# Reading a nanobody interface, mutation by mutation

The surface this nanobody covers is a patch of strands and adjoining loops on a ubiquitin-like domain-containing protein from Percomorphaceae fish. Hydrophobic side chains lie there beside polar and charged ones.

Target sequence: MGEIYQVVVQDFTGKKICIDLCHTEEEMQRFTVGQLKEKITEKLPEAAGKLREEIRLTFADKRLEGDTSLLSEYGIHHLSIIWMVTIPVTSHM

Starting nanobody: EVQLQASGGGFVQPGGSLRLSCAASGATFRNSIIGWFRQAPGKEREFVSAIIFLEREVHYYADSVKGRFTISRDNSKNTVYLQMNSLRAEDTATYYCAWGSLGGPFAGYRYWGQGTQVTVSS

Here is the predicted structure of the unmutated complex.
């Protein structure tokens, strides 16, 4: 299959980021919240440099909790819009 | 039910200051976020600043306003302020405040105040 599975992440500042997840239904069925957060930090280097502060994700009326939880358990599908709140961290030098 | 009133806009010369207020009724400042946005004619609405009410108060600023704008709240706990210093012509816009919940699923800002006009011109 030439499919690609993507989601749109939108933060509280109005920034939107399209995230490529995977290419097969099997991979999508086992894709986790933690893996999504990793993909997000790859796209947002400034977030990665903040010592992995809390990234809170919401789909529809559900908070995505637990890094090992599956996206499919929340009903997340291709082009789902996922809200993101990142908690700014005071610099830790 | 949350209602928001944004106020404090006006006309000011470059380099001047203004303090915007966002009075919220029915709002909880627990597990929530209040954001300031602005929109100039012919442009898309853009983020300015936010205050996040969790176990501690967290402040966030767009890069374009860092060091010039300060977000805060009143000790009465029902009003958020945006102190705008060193104003520039590019800050001219209608400013809006908005409220969203962080205690449940965050699905964007659910409530928006009417805008208040800020005009920076010589």
């Amino acid at each position: 299959m030439g499919e690609i599975y993507q989601v749109v992440v939108q933060d509280f500042t109005g920034k939107k980021i399209c995230i490529d997840l995977c290419h097969t239904e099997e991979e999508m069925q086992r894709f986790t919240v933690g893996q999504l957060k990793e993909k997000i930090t790859e796209k947002l280097p400034e977030a990665a440099g903040k010592l992995r502060e809390e990234i809170r994700l919401t789909f529809a009326d559900k908070r995505l909790e637990g890094d090992t939880s599956l996206l499919s358990e929340y009903g997340i599908h291709h082009l789902s819009i996922i809200w993101m709140v990142t908690i700014p961290v005071t610099s830790h030098m | 039910e949350v209602q928001l009133q944004a106020s404090g806009g006006g006309f000011v010369q470059p380099g001047g200051s203004l303090r915007l207020s966002c009075a919220a009724s029915g709002a909880t400042f627990r597990n929530s976020i209040i954001g300031w946005f602005r929109q100039a004619p012919g442009k898309e609405r853009e983020f300015v600043s936010a205050i996040i009410f969790l176990e501690r108060e967290v402040h966030y600023y767009a890069d374009s306003v860092k060091g010039r704008f300060t977000i805060s709240r009143d000790n009465s706990k029902n009003t958020v302020y945006l102190q705008m210093n060193s104003l520039r012509a590019e800050d001219t816009a209608t400013y809006y405040c908005a409220w969203g919940s962080l205690g449940g699923p965050f699905a964007g800002y659910r409530y928006w105040g009417q805008g208040t006009q800020v005009t920076v011109s010589s």

Every structure here is a model, and every effect on binding is computed rather than measured. Residues are numbered sequentially along each chain, not by an antibody scheme.

At the start, the binder's Ile33, Phe47, Ala50, Ile52, Tyr60, Phe106 and Tyr109 surround target Phe12. Its CDR2 loop reaches target Ile87 and Pro88, while CDR3 extends toward target Thr58, Asp61 and Lys62. All mutations are in the binder, and each variant is built on and compared with the running best, initially the starting design.

## Alanine in place of Phe106

What happens when this CDR3 ring is cut back to a methyl group? The variant ranks about the same and is set aside. Phe106 lay against target Phe12, Trp83 and Val85, with a backbone hydrogen bond to Thr58. Alanine holds none of these contacts, but the binder repositions and gains others, including a salt bridge from its Glu55 to target Arg56, which may compensate.

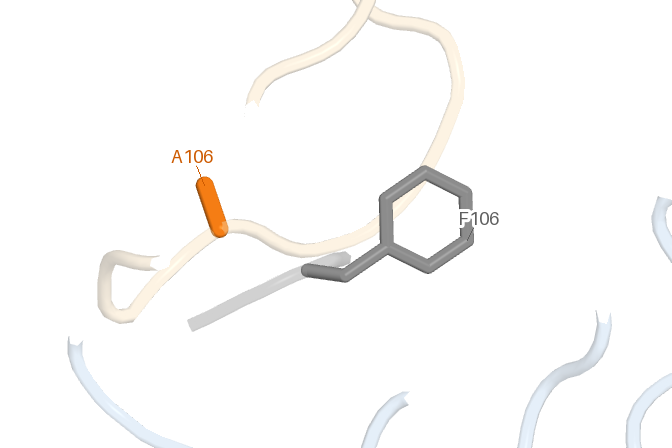
Alanine in place of Phe106, with the old binder overlaid on the new pose, the old side chain gray and the new orange; target residues, blue in close-ups, are too distant to appear. Here and below, any dashes link polar atoms that lie close in one sampled model; only those that persist from model to model count as bonds in the text.

## Valine in place of Tyr109

How does a short, branched side chain fare at this CDR3 position? The modelled interface deteriorates, and Tyr109 stays. Tyrosine rested against target Phe12 and hydrogen-bonded to its backbone. Valine lacks both the reach and the polar group, a plausible cause, though the variant's placement is too uncertain to assign contacts.

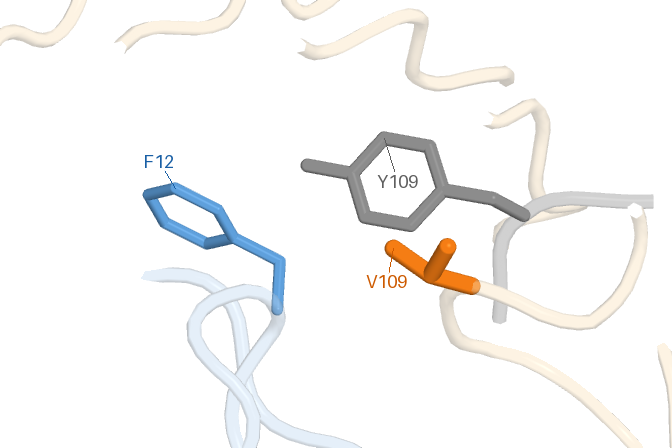
Valine in place of Tyr109, with target Phe12.

## Tyrosine in place of Ala107

Does a larger CDR3 side chain change the ranking? Not appreciably, so Ala107 remains. Alanine only grazed target Trp83, whereas tyrosine meets Thr58, Ala60, Asp61 and Trp83. Binder Leu102 loses target Val85, however, perhaps offsetting the gain.

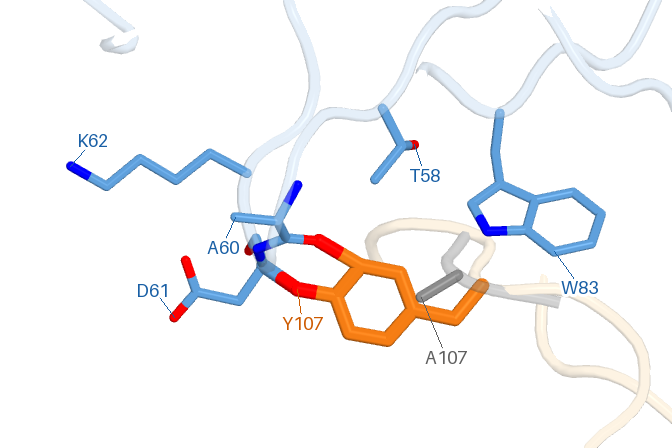
Tyrosine in place of Ala107, with target Thr58, Ala60, Asp61, Lys62 and Trp83.

## Tryptophan in place of Tyr109

What does a double ring do here? The variant ranks level with the running best and is not adopted. Tryptophan keeps both the packing against target Phe12 and the hydrogen bond to its backbone, presumably through the indole NH. Binder Ala50 loses Phe12 at no evident cost.

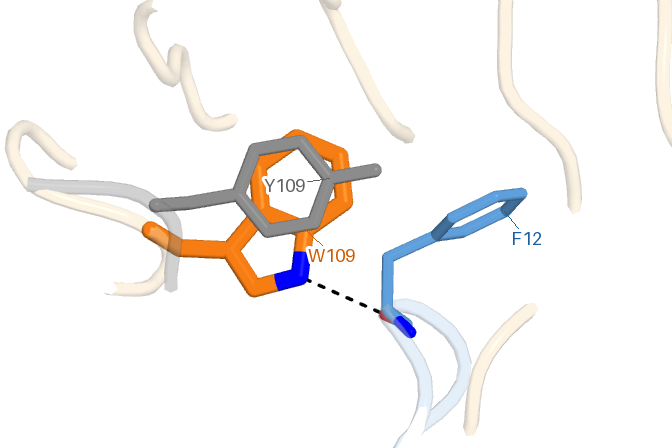
Tryptophan in place of Tyr109, with target Phe12.

## Leucine in place of Ile33

Does moving a branch point in CDR1 matter? The modelled interface holds steady, and Ile33 is retained. Both isomers offer a hydrophobic surface to target Phe12. A new hydrogen bond from binder Arg56 to the backbone of target Pro88 brings no clear advantage.

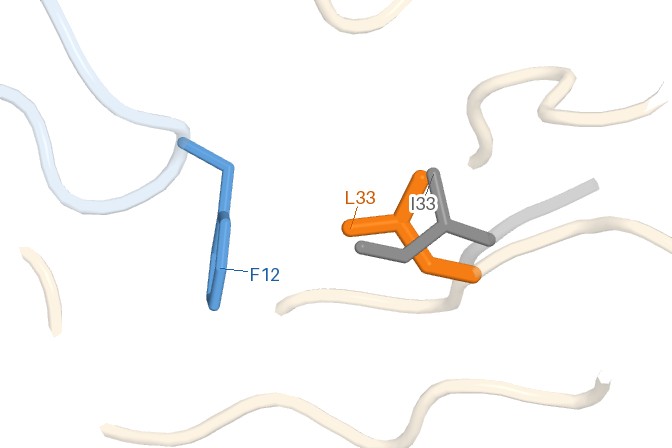
Leucine in place of Ile33, with target Phe12.

## Proline in place of Phe106

How does CDR3 respond to a constrained backbone? The ranking is essentially unchanged, and proline is left behind. It keeps none of phenylalanine's contacts. As the binder resettles, its Pro105 leaves target Thr58 and Lys62, while its Ala107 gains Trp83.

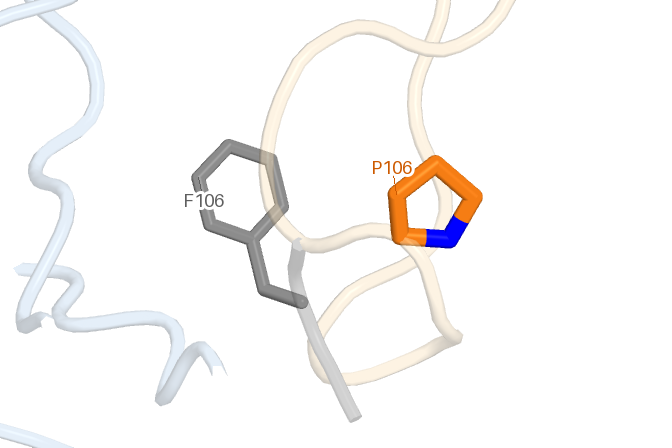
Proline in place of Phe106, with the old binder overlaid on the new pose and no target residue near enough to draw.

## Serine in place of Phe106

What about a small polar residue? This variant also ranks about the same and is dropped. Serine has no lasting contact with the target, but the binder moves, bringing its Phe37 to target Thr13 and its Glu55 into a salt bridge with target Arg56. Phe106 looks dispensable, probably because other poses can serve equally well.

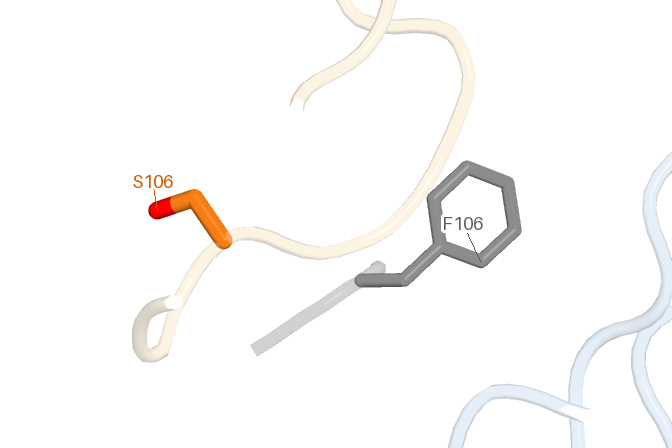
Serine in place of Phe106, with the old binder overlaid on the new pose and no target residue within drawing range.

## Tyrosine in place of Leu54

What comes of an aromatic side chain at this CDR2 position? The modelled interface improves, and the variant becomes the running best. Leucine touched only target Ile87. Tyrosine keeps that contact, lies against target Arg56 and hydrogen-bonds to it. A ring bearing a hydroxyl likely suits this boundary between hydrophobic and charged surface.

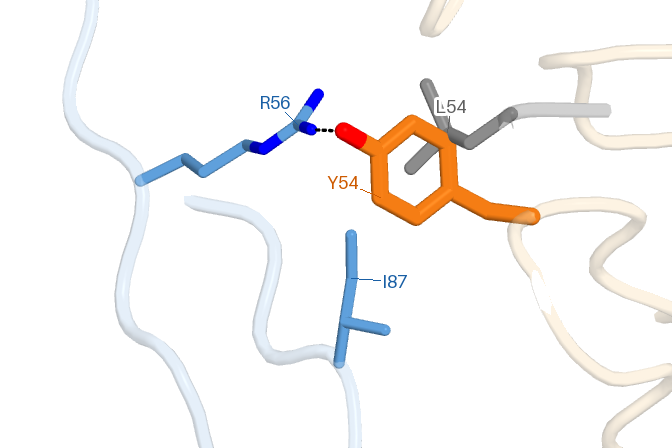
Tyrosine in place of Leu54, with target Arg56 and Ile87.

## Phenylalanine in place of Ile52, isoleucine in place of Leu102, methionine in place of Ala107

How do one CDR2 and two CDR3 mutations fare together? The ranking stays about level, and none is kept. Phe52 adds target Val85 to the existing Phe12 contact, and Met107 firms up faint contacts with target Asp61 and Trp83. Ile102 merely brushes target Arg63, giving up Val85 and a backbone hydrogen bond to target Arg56. Gains and losses may cancel, but the individual effects cannot be separated.

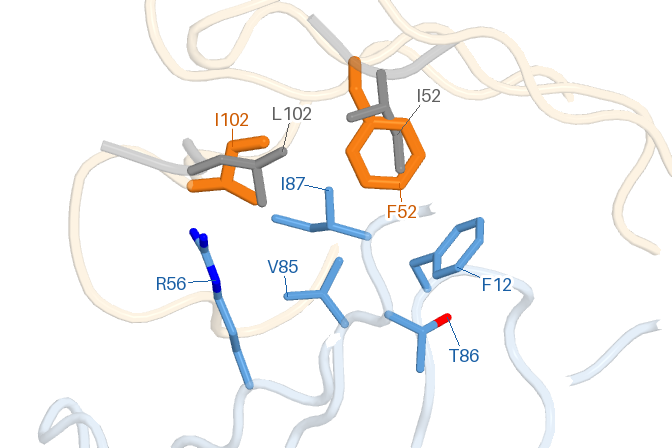
Phenylalanine in place of Ile52 and isoleucine in place of Leu102, with target Phe12, Arg56, Val85, Thr86 and Ile87.

## Phenylalanine in place of Gly103

What follows when a CDR3 glycine acquires a ring? The variant ranks lower and is discarded. Glycine had no persistent contact, and phenylalanine reaches target Arg63. The binder is displaced, though: its Tyr54 stops packing against target Arg56, and its Pro105 leaves Thr58 and Lys62. In this setting, fitting the ring seems to cost more than it returns.

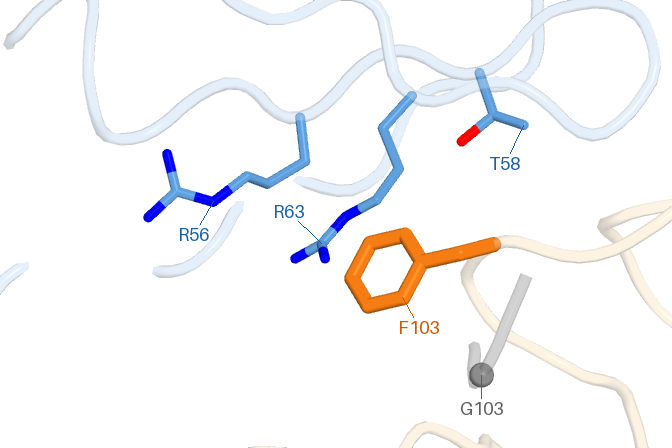
Phenylalanine in place of Gly103, with the old binder overlaid on the new pose, and target Arg56, Thr58 and Arg63.

## Serine in place of Arg30

Does removing a positive charge from CDR1 register? The modelled interface is about as good as before, and Arg30 stays. Neither residue maintains contact with the target, which probably explains the indifference.

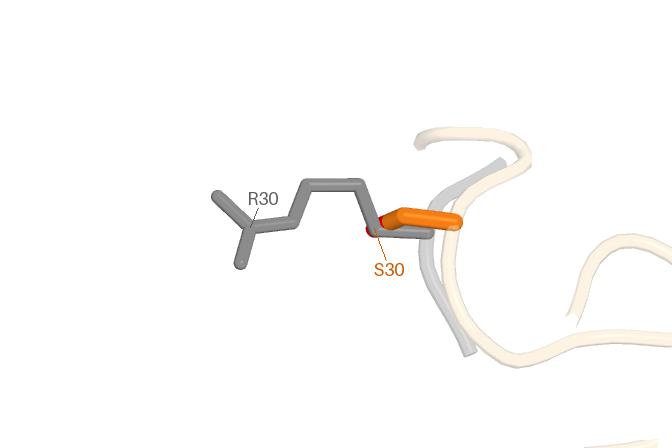
Serine in place of Arg30, with no target residue close enough to show.

## Leucine in place of Ile52

What does exchanging isomers do in CDR2? The variant ranks higher and takes over as the running best. Isoleucine faced target Phe12, whereas leucine meets Val85 and Ile87 in an altered pose. Binder Ile33 gains target Trp83, Phe37 gains Thr13 and Phe47 gains Phe12. Binder Ala50 loses Phe12, and Tyr54 loses Ile87 and its hydrogen bond to target Arg56. The benefit probably comes from this wider reseating on hydrophobic surface.

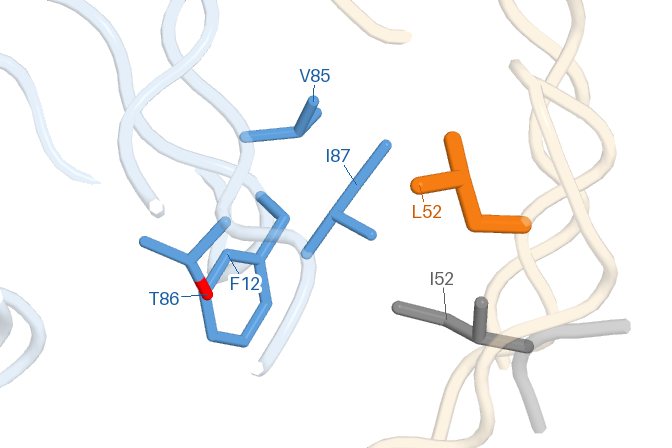
Leucine in place of Ile52, with target Phe12, Val85, Thr86 and Ile87.

## Methionine in place of Arg56

How does an uncharged chain perform at this CDR2 position? It ranks much like arginine, which is retained. Binder Arg56 leaned on target Ile87 and hydrogen-bonded to the backbone of Pro88. Methionine touches both without the bond, while binder Glu55 loses Ile87. Nonpolar contact appears to be an adequate substitute.

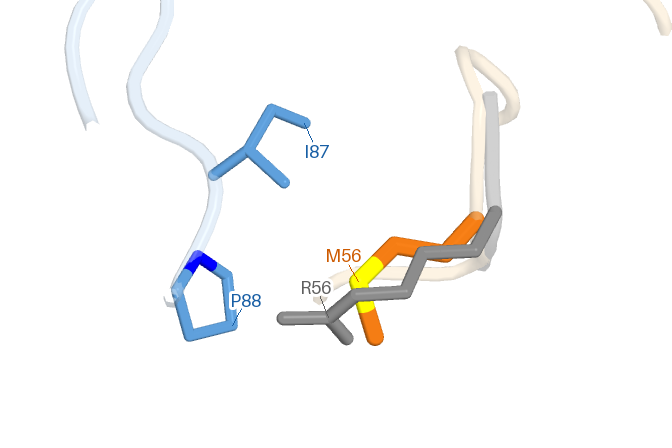
Methionine in place of binder Arg56, with target Ile87 and Pro88.

## Phenylalanine in place of Tyr109

What is the effect of deleting just the hydroxyl? The modelled interface deteriorates, so Tyr109 remains. The ring still meets target Phe12, but the hydrogen bond to its backbone disappears. Since tryptophan kept that bond and held level, while valine and phenylalanine rank lower, the position seems to need a large side chain with a hydrogen-bond donor.

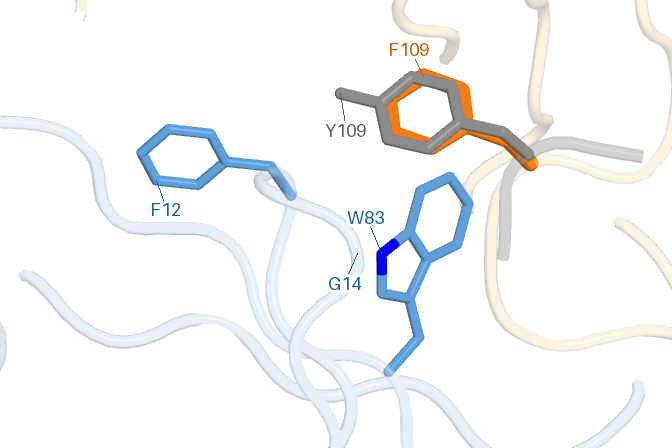
Phenylalanine in place of Tyr109, with target Phe12, Gly14 and Trp83.

## Tyrosine in place of Val58

How does extra bulk fare at this CDR2 site? The variant ranks lower and is not kept. Valine touched target Ile87 and Pro88, but tyrosine keeps only Pro88. The binder slides, restoring some older contacts but losing those its Ile33, Phe37 and Phe47 gained when Leu52 arrived. The ring may be too large for that seating.

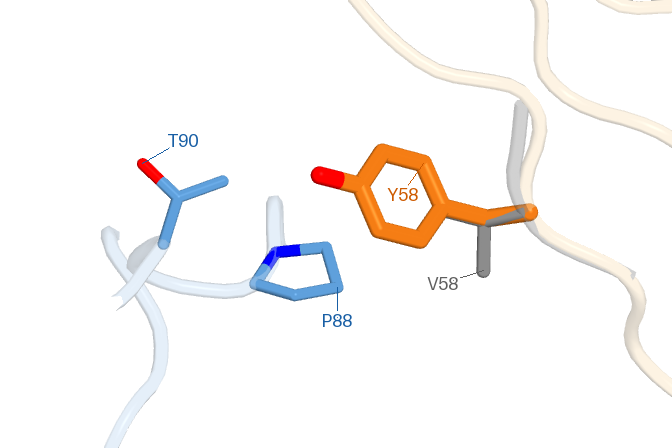
Tyrosine in place of Val58, with the old binder overlaid on the new pose, and target Pro88 and Thr90.

## Glutamate in place of Val58

And a negative charge at the same site? The modelled interface deteriorates sharply, and valine stays. Glutamate also retains only target Pro88, and the binder again moves and loses those Ile33, Phe37 and Phe47 contacts. A longer, charged side chain is probably a poor match for this nonpolar spot.

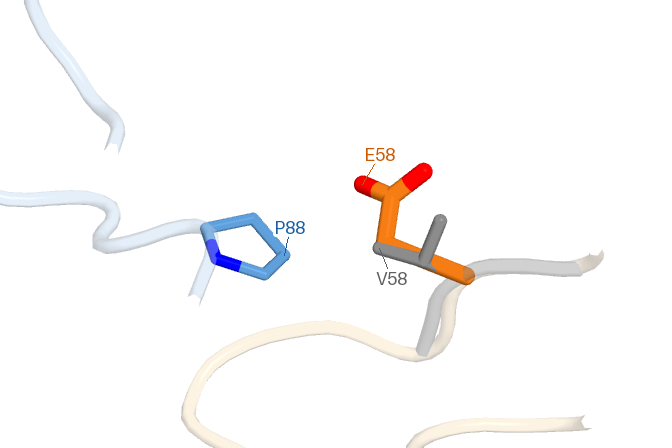
Glutamate in place of Val58, with the old binder overlaid on the new pose, and target Pro88.

## Leucine in place of Val58

What if the replacement is hydrophobic and only one carbon larger? It ranks far lower and is discarded. Leucine keeps target Ile87 but loses Pro88. Binder Tyr54 loses a hydrogen bond to target Arg63, and binder Glu55 stops packing against target Arg56 and Ile87. No tested replacement spans both Ile87 and Pro88, suggesting that valine's compact shape matters.

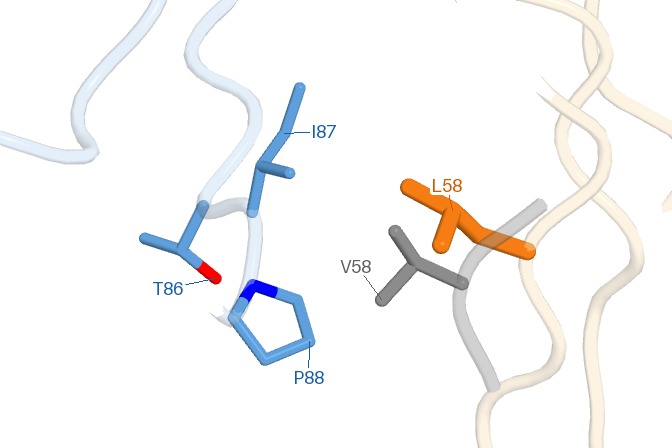
Leucine in place of Val58, with target Thr86, Ile87 and Pro88.

## Serine in place of Arg30, phenylalanine in place of Gly103, glutamine in place of Gly108

What results from combining this CDR1 mutation with two in CDR3? The modelled interface improves, and all three enter the running best. Ser30 stays clear of the target, and Gln108, like glycine, only skims target Gln10 and Trp83. Where Gly103 grazed target Asp61, phenylalanine lies against Thr58, Asp61, Lys62 and Arg63. Binder Ser101 gains a backbone hydrogen bond to target Trp83, and Ala107 gains Gln10 and Ile82, while Leu102 loses Val85.

Phe103 alone ranked lower before Leu52 was present, so context seems to matter, but no single mutation can take the credit.

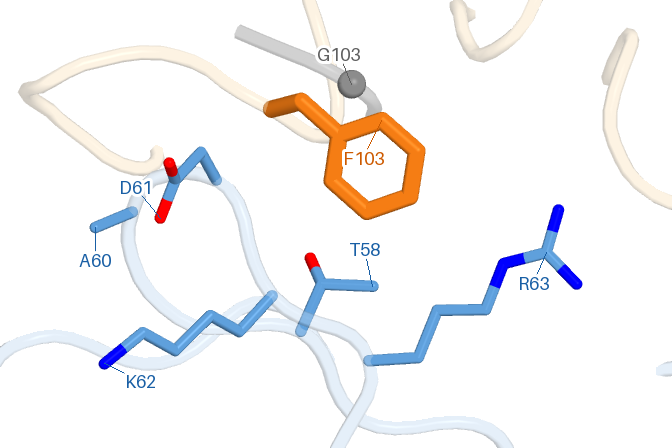
Phenylalanine in place of Gly103, with target Thr58, Ala60, Asp61, Lys62 and Arg63.

## Leucine in place of Tyr54

What happens if the original CDR2 residue returns? The variant ranks far lower, so Tyr54 is retained. Tyrosine lay against target Arg56 and Arg63 and hydrogen-bonded to Arg63, whereas leucine reaches only Ile87. Packing by binder Glu55 and Arg56 also recedes. Both directions of this exchange suggest that a polar aromatic suits the target's arginines.

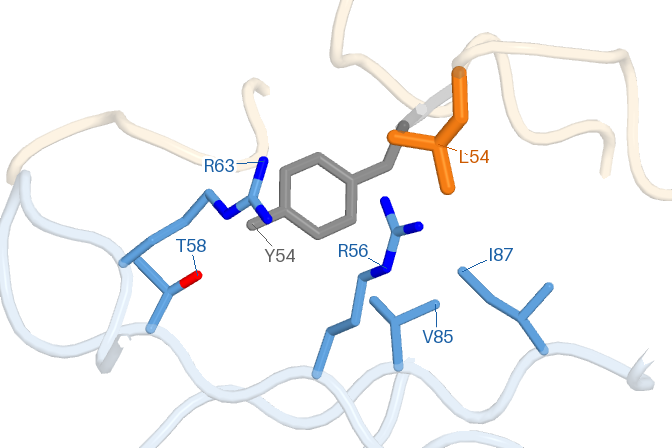
Leucine in place of Tyr54, with target Arg56, Thr58, Arg63, Val85 and Ile87.

## The resulting design

The best design overall carries Ser30, Leu52, Tyr54, Phe103 and Gln108. It ranks far higher than the start, and its interface is predicted with confidence.

Final nanobody: EVQLQASGGGFVQPGGSLRLSCAASGATFSNSIIGWFRQAPGKEREFVSAILFYEREVHYYADSVKGRFTISRDNSKNTVYLQMNSLRAEDTATYYCAWGSLFGPFAQYRYWGQGTQVTVSS

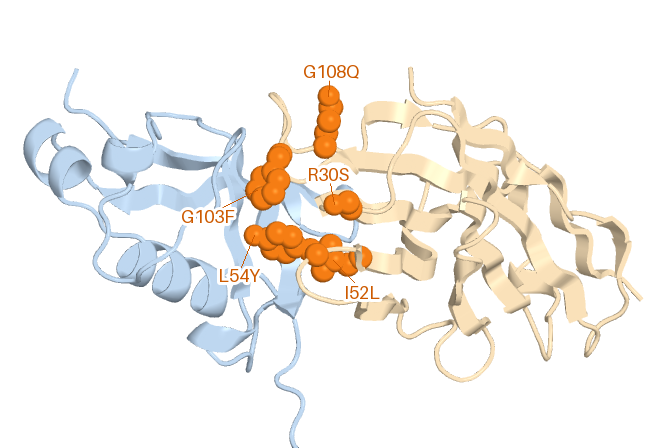
The final complex, with the target pale blue, the binder pale orange and side chains that differ from the start shown as orange spheres.

## What this target wants from a binder

The predictions favor hydrophobic cover for target Phe12 and Trp83, supplied by binder Ile33, Phe47, Tyr60, Leu102, Ala107 and Tyr109. At binder position 109 they favor an aromatic that can hydrogen-bond to the Phe12 backbone, either tyrosine or tryptophan.

Along target Val85, Ile87 and Pro88, shape appears decisive, with leucine preferred at binder position 52 and valine at 58. Beside target Arg56 and Arg63, the models favor tyrosine at 54. Phenylalanine at 103 covers the neighboring charged loop, but is supported only in the final combination. Binder positions 30, 33, 56, 106 and 107 tolerated the mutations tried.

The predictions argue against removing the donor at 109, putting a larger or charged residue at 58, and returning to leucine at 54.